Editing a nanobody against Lacticaseibacillus flavodoxin

Target flavodoxin: MADIIVFSLTSPNWRDGVVQETTVGNTALVAAKLSATLAAPVQWLTAADPYPAAYEALVARAKQELASGNWPALAEPVPQLTGRHVFLGFPIWNGDVPPLVQQWLSQTAMQGVTVSPFVTHEGSGLGNSMATLHRLLPANQVTRGLAIRGGRADKSDTALANWLACTKCEMEETK

Starting nanobody, numbered sequentially along its chain: EVQLVESGGGLVQAGGSLRLSCVASGITLSNRFMAWYRQPPGNERDWVATIRSSGTEYADSVKGRFTVSRDNAKNTLYLQMNSLEPEDTATYYCWDVNTAIWGQGTLVTVSS

A model of the two together, with the target as the first chain:
Amino acid sequence: MADIIVFSLTSPNWRDGVVQETTVGNTALVAAKLSATLAAPVQWLTAADPYPAAYEALVARAKQELASGNWPALAEPVPQLTGRHVFLGFPIWNGDVPPLVQQWLSQTAMQGVTVSPFVTHEGSGLGNSMATLHRLLPANQVTRGLAIRGGRADKSDTALANWLACTKCEMEETK
Amino acid sequence: EVQLVESGGGLVQAGGSLRLSCVASGITLSNRFMAWYRQPPGNERDWVATIRSSGTEYADSVKGRFTVSRDNAKNTLYLQMNSLEPEDTATYYCWDVNTAIWGQGTLVTVSS
Repeated sequence: MADIIVFSLTSPNWRDGVVQETTVGNTALVAAKLSATLAAPVQWLTAADPYPAAYEALVARAKQELASGNWPALAEPVPQLTGRHVFLGFPIWNGDVPPLVQQWLSQTAMQGVTVSPFVTHEGSGLGNSMATLHRLLPANQVTRGLAIRGGRADKSDTALANWLACTKCEMEETK
Repeated sequence: EVQLVESGGGLVQAGGSLRLSCVASGITLSNRFMAWYRQPPGNERDWVATIRSSGTEYADSVKGRFTVSRDNAKNTLYLQMNSLEPEDTATYYCWDVNTAIWGQGTLVTVSS
């Protein structure tokens, strides 16, 4: 059974215009396609203290969280794993994994879990995210990541299908 | 500023035990994501153990022999090493995952 865990500023808890500030819907669009393909629901990572609507304030806060190592708290309900395979979706922030995603990984029981990351980006590709995931998950299999440019999220069907096939093959190789 | 200071290393006979300590300042260890790594002579650093708020994880080579724990009142992370083998010889490092800061390490030598 695979879980789909996603951070996107278009999560169901957005209300006060934040939805329109960023690469809104890009990671959520890819997640919706994955959810439909796997017939599995998306669980959303949401900050307890919502990110600001203004882009510059959002970027400044994210940089501070990463530099200080004081990662943000997750809002309830916190996503729970139901299986041993997680598709983990997030936008690339500052070339890396957003601090809220890092927080969820730091507090979640990950024993025996395989992680398959998919990201949206505006030019960085995966950035440093694979190195960060390996650092956060030293006991886990982390399969190859999918990187989708944000402006092409609605055209991601073929890339997603190919990536899913590769992911299935990689997991069967016992790495 | 985050600082991590390891201690408790030394020479021990195979089959013996040691407890390593890592005292933290600049952070609070309660529920903090921390790790132990080791670097055998002439080799790369290898992951040993992780402690998360949700529990602990161990490399296969040490599972059942090593236990990580913490004492929140002393802001100290521990690595209890039992049934030591010569291949456990290494410099042991404490690591704060959030800031990526390493301690200076403590040498453990296991003689046969």

All structures and changes in binding described here are computed predictions, not measurements.

1. Q: What happens with threonine in place of the nanobody's Phe33 (CDR1) and tryptophan in place of its Glu57 (CDR2)? A: Predicted affinity falls sharply. Phe33 lay against the target's helical Ser106 and Leu136, and Glu57 against target Ala139, but this design has no reliable placement. Losing a ring at one site or adding bulk at the other could be responsible. The starting nanobody remains the running best.

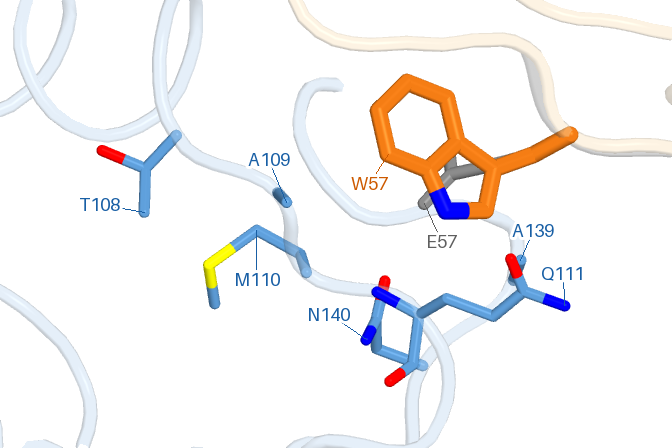
Tryptophan in place of Glu57, overlaid on the earlier pose near target Thr108 to Gln111, Ala139 and Asn140, with the old side chain gray, the new one orange and target residues blue. Throughout, dashed lines are the polar contacts of just the one model drawn; only those that persist from model to model count as bonds in the text.

2. Q: How does a design fare with serine in place of Arg32 (CDR1) and valine in place of Ser53 (CDR2)? A: The calculation strongly disfavors it, and no dependable pose emerges. Arg32 only grazed target Gly69 and Asn70, and Ser53 only grazed target Ser106 and Gln107. Such light contacts do not explain the loss, and neither edit can be singled out.

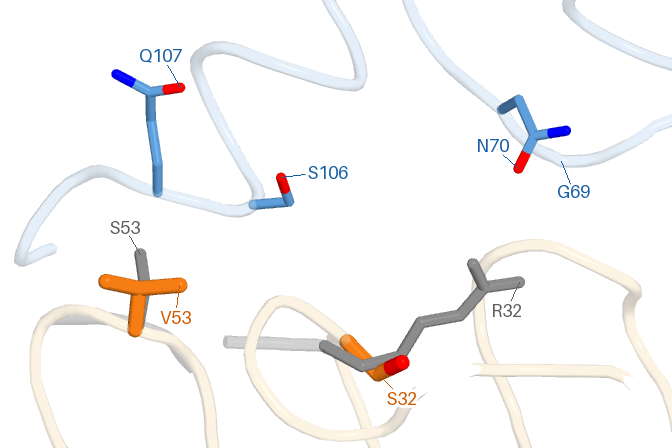
Valine in place of Ser53 and serine in place of Arg32, overlaid on the earlier pose with target Gly69, Asn70, Ser106 and Gln107.

3. Q: What about leucine in place of Arg32, on its own? A: This edit is predicted to weaken binding greatly, leaving the pose uncertain. Arginine's charge or polar reach may matter beside the target's Gly69 and Asn70 loop, though its faint contacts there do not establish why.

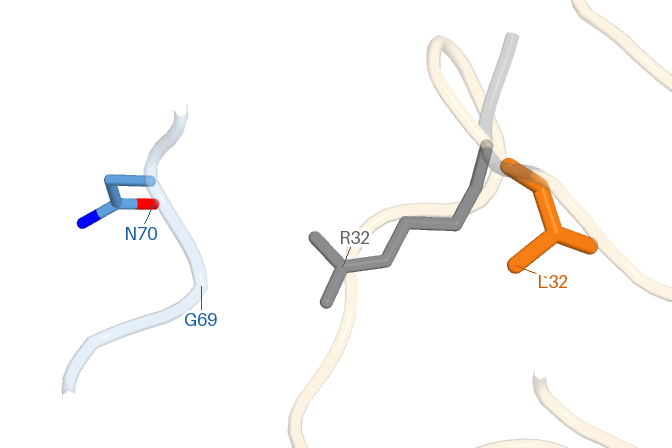
Leucine in place of Arg32, with target Gly69 and Asn70.

4. Q: What does histidine in place of Asn98, in CDR3, do? A: The modelled interaction gets much stronger. Both residues hydrogen-bond to the backbone of target Gly69 and rest against it and target Trp71. Since the partners are unchanged, the gain may come from fit: histidine keeps a polar group while offering a broader, aromatic face to tryptophan. This design becomes the running best.

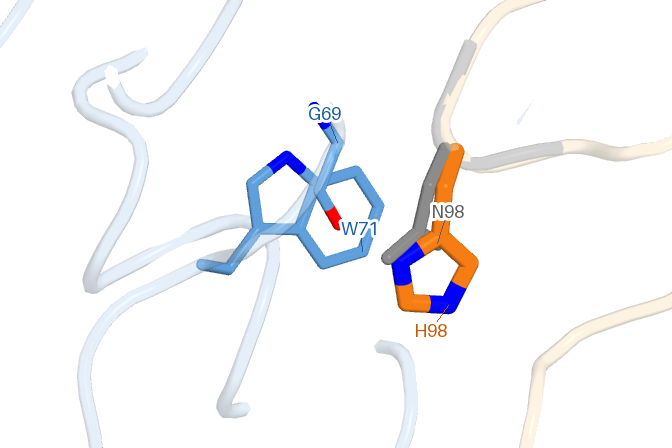
Histidine in place of Asn98, with target Gly69 and Trp71.

5. Q: What follows from glutamine in place of Ser54 (CDR2) together with asparagine in place of Thr99 (CDR3)? A: Predicted affinity drops steeply. Ser54 hydrogen-bonded to the backbone of target Thr108 and sat against target Ala109, whereas Gln54 makes only a backbone-to-backbone bond with Ala109. Asn99, like threonine, hardly reaches the target. The nanobody's Ser53 and Glu57 gain contact with target Gln107 and Ala139, respectively, to no net benefit. Glutamine may be too long here, but its effect is not isolated.

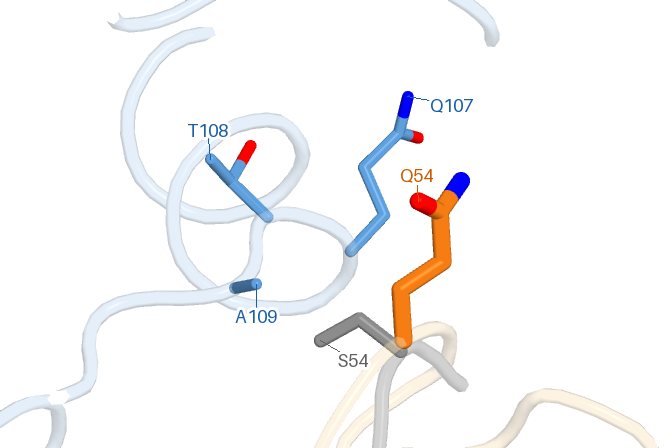
Glutamine in place of Ser54, with target Gln107, Thr108 and Ala109.

6. Q: How does tyrosine in place of Thr50, at the start of CDR2, affect the design? A: It is heavily disfavored by the calculation. Thr50 just brushed target Pro138, and with tyrosine the nanobody cannot be placed with confidence. There may be too little room for a large ring beside this target loop.

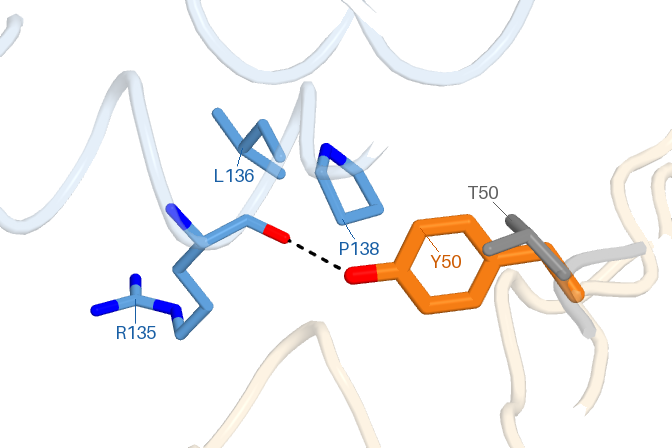
Tyrosine in place of Thr50, with target Arg135, Leu136 and Pro138.

7. Q: What is the result of histidine in place of Phe33 plus alanine in place of Val97 (CDR3)? A: The pair is predicted to strengthen binding. His33 keeps phenylalanine's contacts with target Ser106 and Leu136, adds target Trp71 and hydrogen-bonds to Ser106, as a polar ring can. Val97 skimmed target Arg135 and Leu136, while Ala97 settles against Trp71. The nanobody's Arg52 gains contact with Ser106 but loses its bond to the Leu136 backbone, and its Ser54 leaves target Ala109. This design cannot divide the credit, and both edits enter the running best.

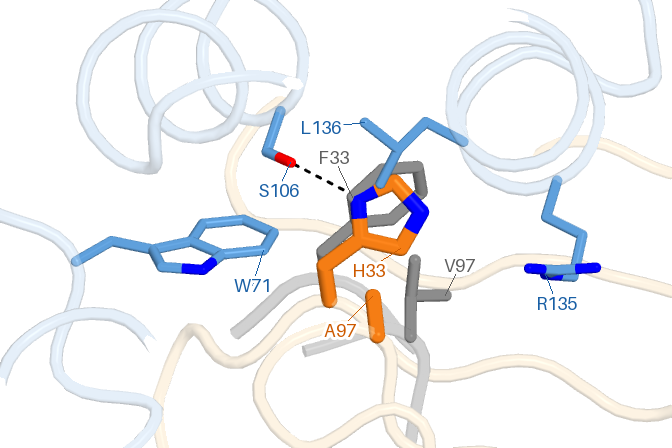
Histidine in place of Phe33 and alanine in place of Val97, with target Trp71, Ser106, Arg135 and Leu136.

8. Q: What changes with serine in place of Ala97? A: The modelled interaction gets much weaker. Alanine's methyl group lay against target Trp71, but serine makes only glancing contact with it and with target Gln102 and Leu136. A hydroxyl without a hydrogen-bond partner is probably a poor match for these largely nonpolar surroundings.

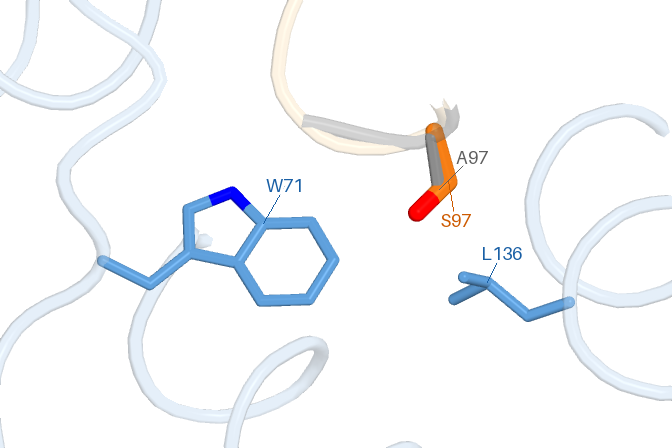
Serine in place of Ala97, with target Trp71 and Leu136.

9. Q: How does the calculation treat phenylalanine in place of Arg52, in CDR2? A: It strongly disfavors the edit and finds no trustworthy pose. Arg52 hydrogen-bonded to the backbones of target Leu105 and Thr108, where a helix gives way to a loop, and lay against target Ser106 and Met110. Arginine can donate bonds to several backbone carbonyls at once, and phenylalanine's ring to none, which plausibly explains the loss.

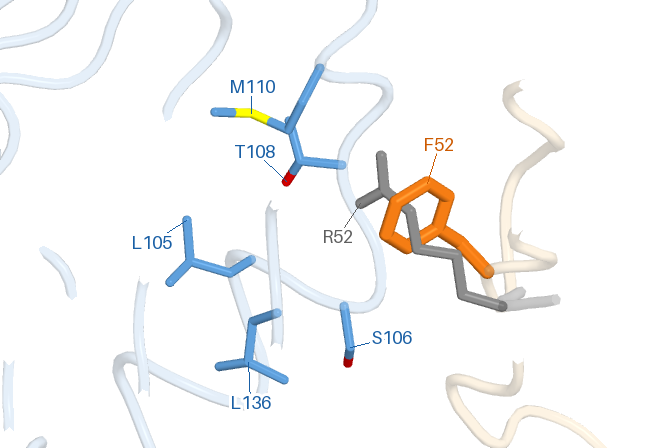
Phenylalanine in place of Arg52, with target Leu105, Ser106, Thr108, Met110 and Leu136.

10. Q: What comes of aspartate in place of Glu57? A: Predicted affinity is essentially unchanged. In the running best, Glu57 only skirts target Gln111, Ala139 and Asn140. Asp57 sits against Ala139, and the nanobody's His33 gains a bond to the backbone of target Leu136. Either acid seems acceptable at this edge, and the running best keeps glutamate.

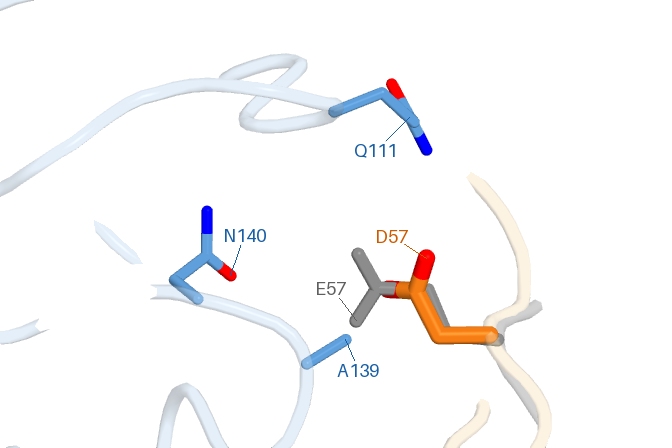
Aspartate in place of Glu57, with target Gln111, Ala139 and Asn140.

11. Q: What does proline in place of Thr99 do? A: It is predicted to weaken binding. Thr99 grazed target Ser68 and Gly69, and proline grazes only Gly69. The neighboring His98 loses its bond and close contact with Gly69, bonding to the backbone of target Glu65 instead, while the nanobody's Arg52 leaves target Met110. New bonds from the nanobody's Arg32 to the Gly69 backbone and target Asn70 do not compensate. Proline's rigid backbone may pull CDR3 out of position.

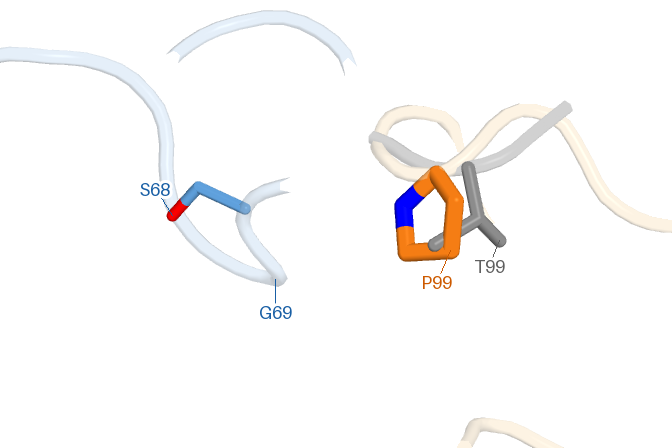
Proline in place of Thr99, with target Ser68 and Gly69.

12. Q: And leucine in place of Thr99? A: Predicted affinity rises. Where threonine scarcely met the target, leucine lies against its Gly69. Glycine leaves the backbone exposed, and a longer nonpolar side chain can probably cover it without displacing the nanobody's His98. Leu99 joins the running best.

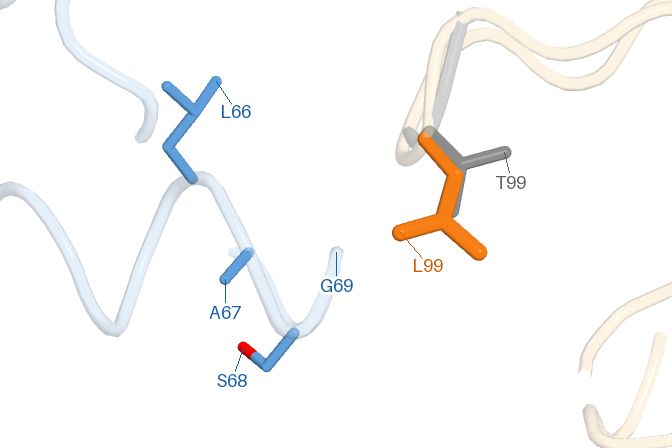
Leucine in place of Thr99, with target Leu66, Ala67, Ser68 and Gly69.

13. Q: How does histidine in place of Arg52 fare? A: The modelled interaction weakens greatly, and the pose becomes unreliable. Histidine can donate a hydrogen bond, but it is shorter and usually uncharged. It probably cannot bridge the backbones of target Leu105 and Thr108 as arginine does.

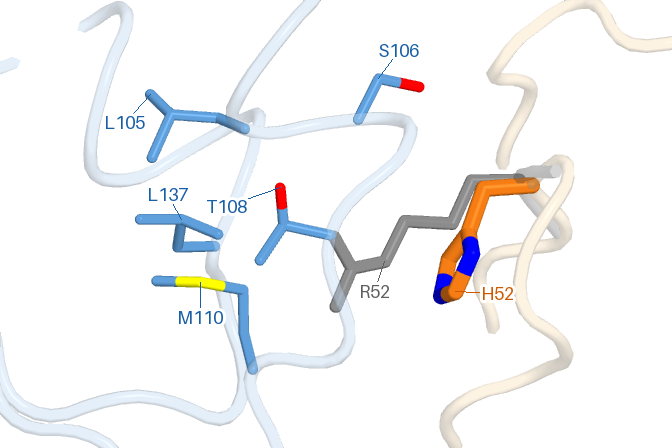
Histidine in place of Arg52, overlaid on the earlier pose with target Leu105, Ser106, Thr108, Met110 and Leu137.

14. Q: What is the effect of tyrosine in place of Ala97? A: Predicted affinity falls a long way. Tyrosine keeps the contact with target Trp71, adds target Arg135 and Leu136, and hydrogen-bonds to the Arg135 backbone. However, the nanobody's Arg52 loses its bond to the backbone of target Thr108. The bulky ring may shift the whole nanobody, so that added local contacts come at a cost elsewhere.

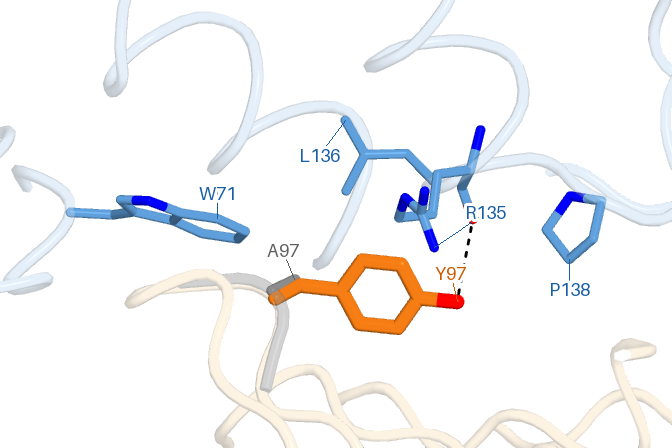
Tyrosine in place of Ala97, with target Trp71, Arg135, Leu136 and Pro138.

15. Q: What happens with aspartate in place of Glu57 and valine in place of Ala97? A: Together they are predicted to weaken binding greatly. Asp57 again meets target Ala139, while Val97 contacts target Leu136 instead of Trp71. The nanobody's His33 also loses Trp71, and its Ser54 trades a bond to the target's Ser106 backbone and contact with Gln107 for contact with Ala109. Aspartate alone was neutral in design 10, so valine is the likelier cause, suggesting that alanine contributed to design 7's gain.

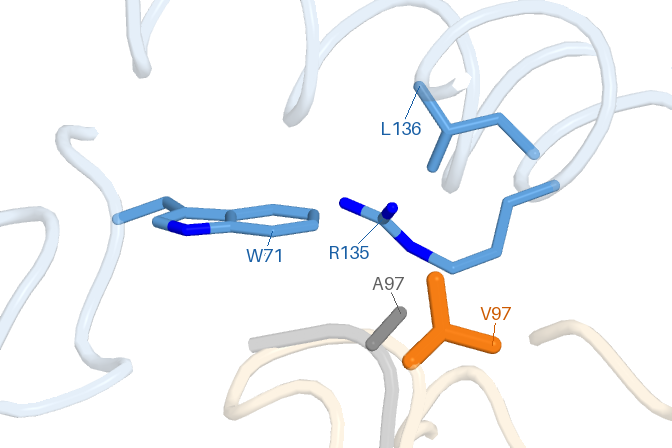
Valine in place of Ala97, with target Trp71, Arg135 and Leu136.

16. Q: What does glutamate in place of Arg52 do? A: The calculation disfavors it by a wide margin. The nanobody adopts a different pose, with Glu52 against target Val24 and bonded to the backbone of target Gly25. A negative carboxylate cannot donate hydrogen bonds to carbonyls, so it probably cannot hold arginine's site at target Leu105 and Thr108.

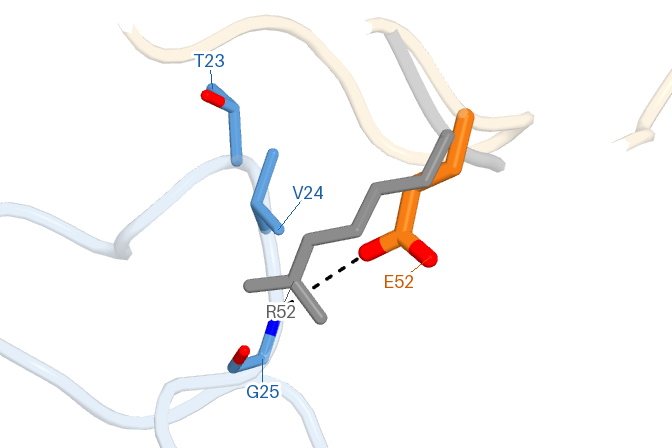
Glutamate in place of Arg52, with the earlier nanobody overlaid on the new pose near target Thr23, Val24 and Gly25.

The overall best is design 12, which carries His33, Ala97, His98 and Leu99. It has a confidently modelled interface and is predicted to bind much more strongly than the starting nanobody.

Final sequence: EVQLVESGGGLVQAGGSLRLSCVASGITLSNRHMAWYRQPPGNERDWVATIRSSGTEYADSVKGRFTVSRDNAKNTLYLQMNSLEPEDTATYYCWDAHLAIWGQGTLVTVSS

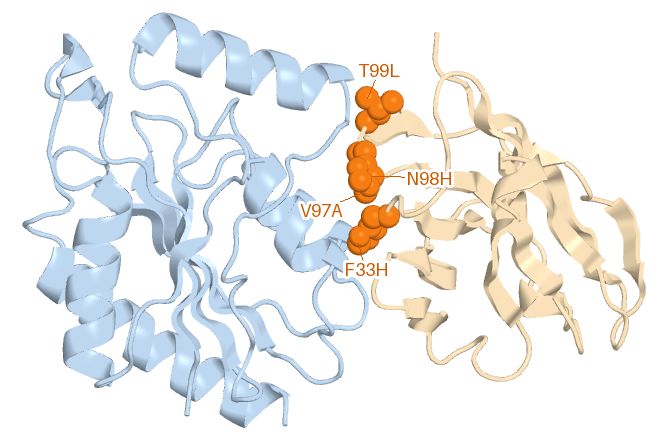
The whole final complex, with the target pale blue, the nanobody pale orange and side chains that differ from the start as orange spheres.

Against this target, the predictions favor a long hydrogen-bond donor, arginine, at nanobody position 52 to grip the backbones of target Leu105 and Thr108. The nanobody's small, polar Ser53 and Ser54 add backbone bonds nearby. Around target Gly69 and Trp71, the favored nanobody residues are a small nonpolar alanine at 97, a polar histidine ring at 98 and a longer nonpolar leucine at 99. The nanobody's His33, adopted only alongside Ala97, links target Trp71, Ser106 and Leu136. Its framework Trp47 covers target Pro138 and Ala139, and its Trp95 meets target Arg135, though neither tryptophan was varied.

In the nanobody, the predictions argue against replacing Arg52 with phenylalanine, histidine or glutamate, and against polar or larger side chains at 97, proline at 99, tyrosine at 50 and leucine at 32. Position 57 tolerates either acid. Extra contacts are not favored when they come at the expense of the backbone bonds made by Arg52 and His98.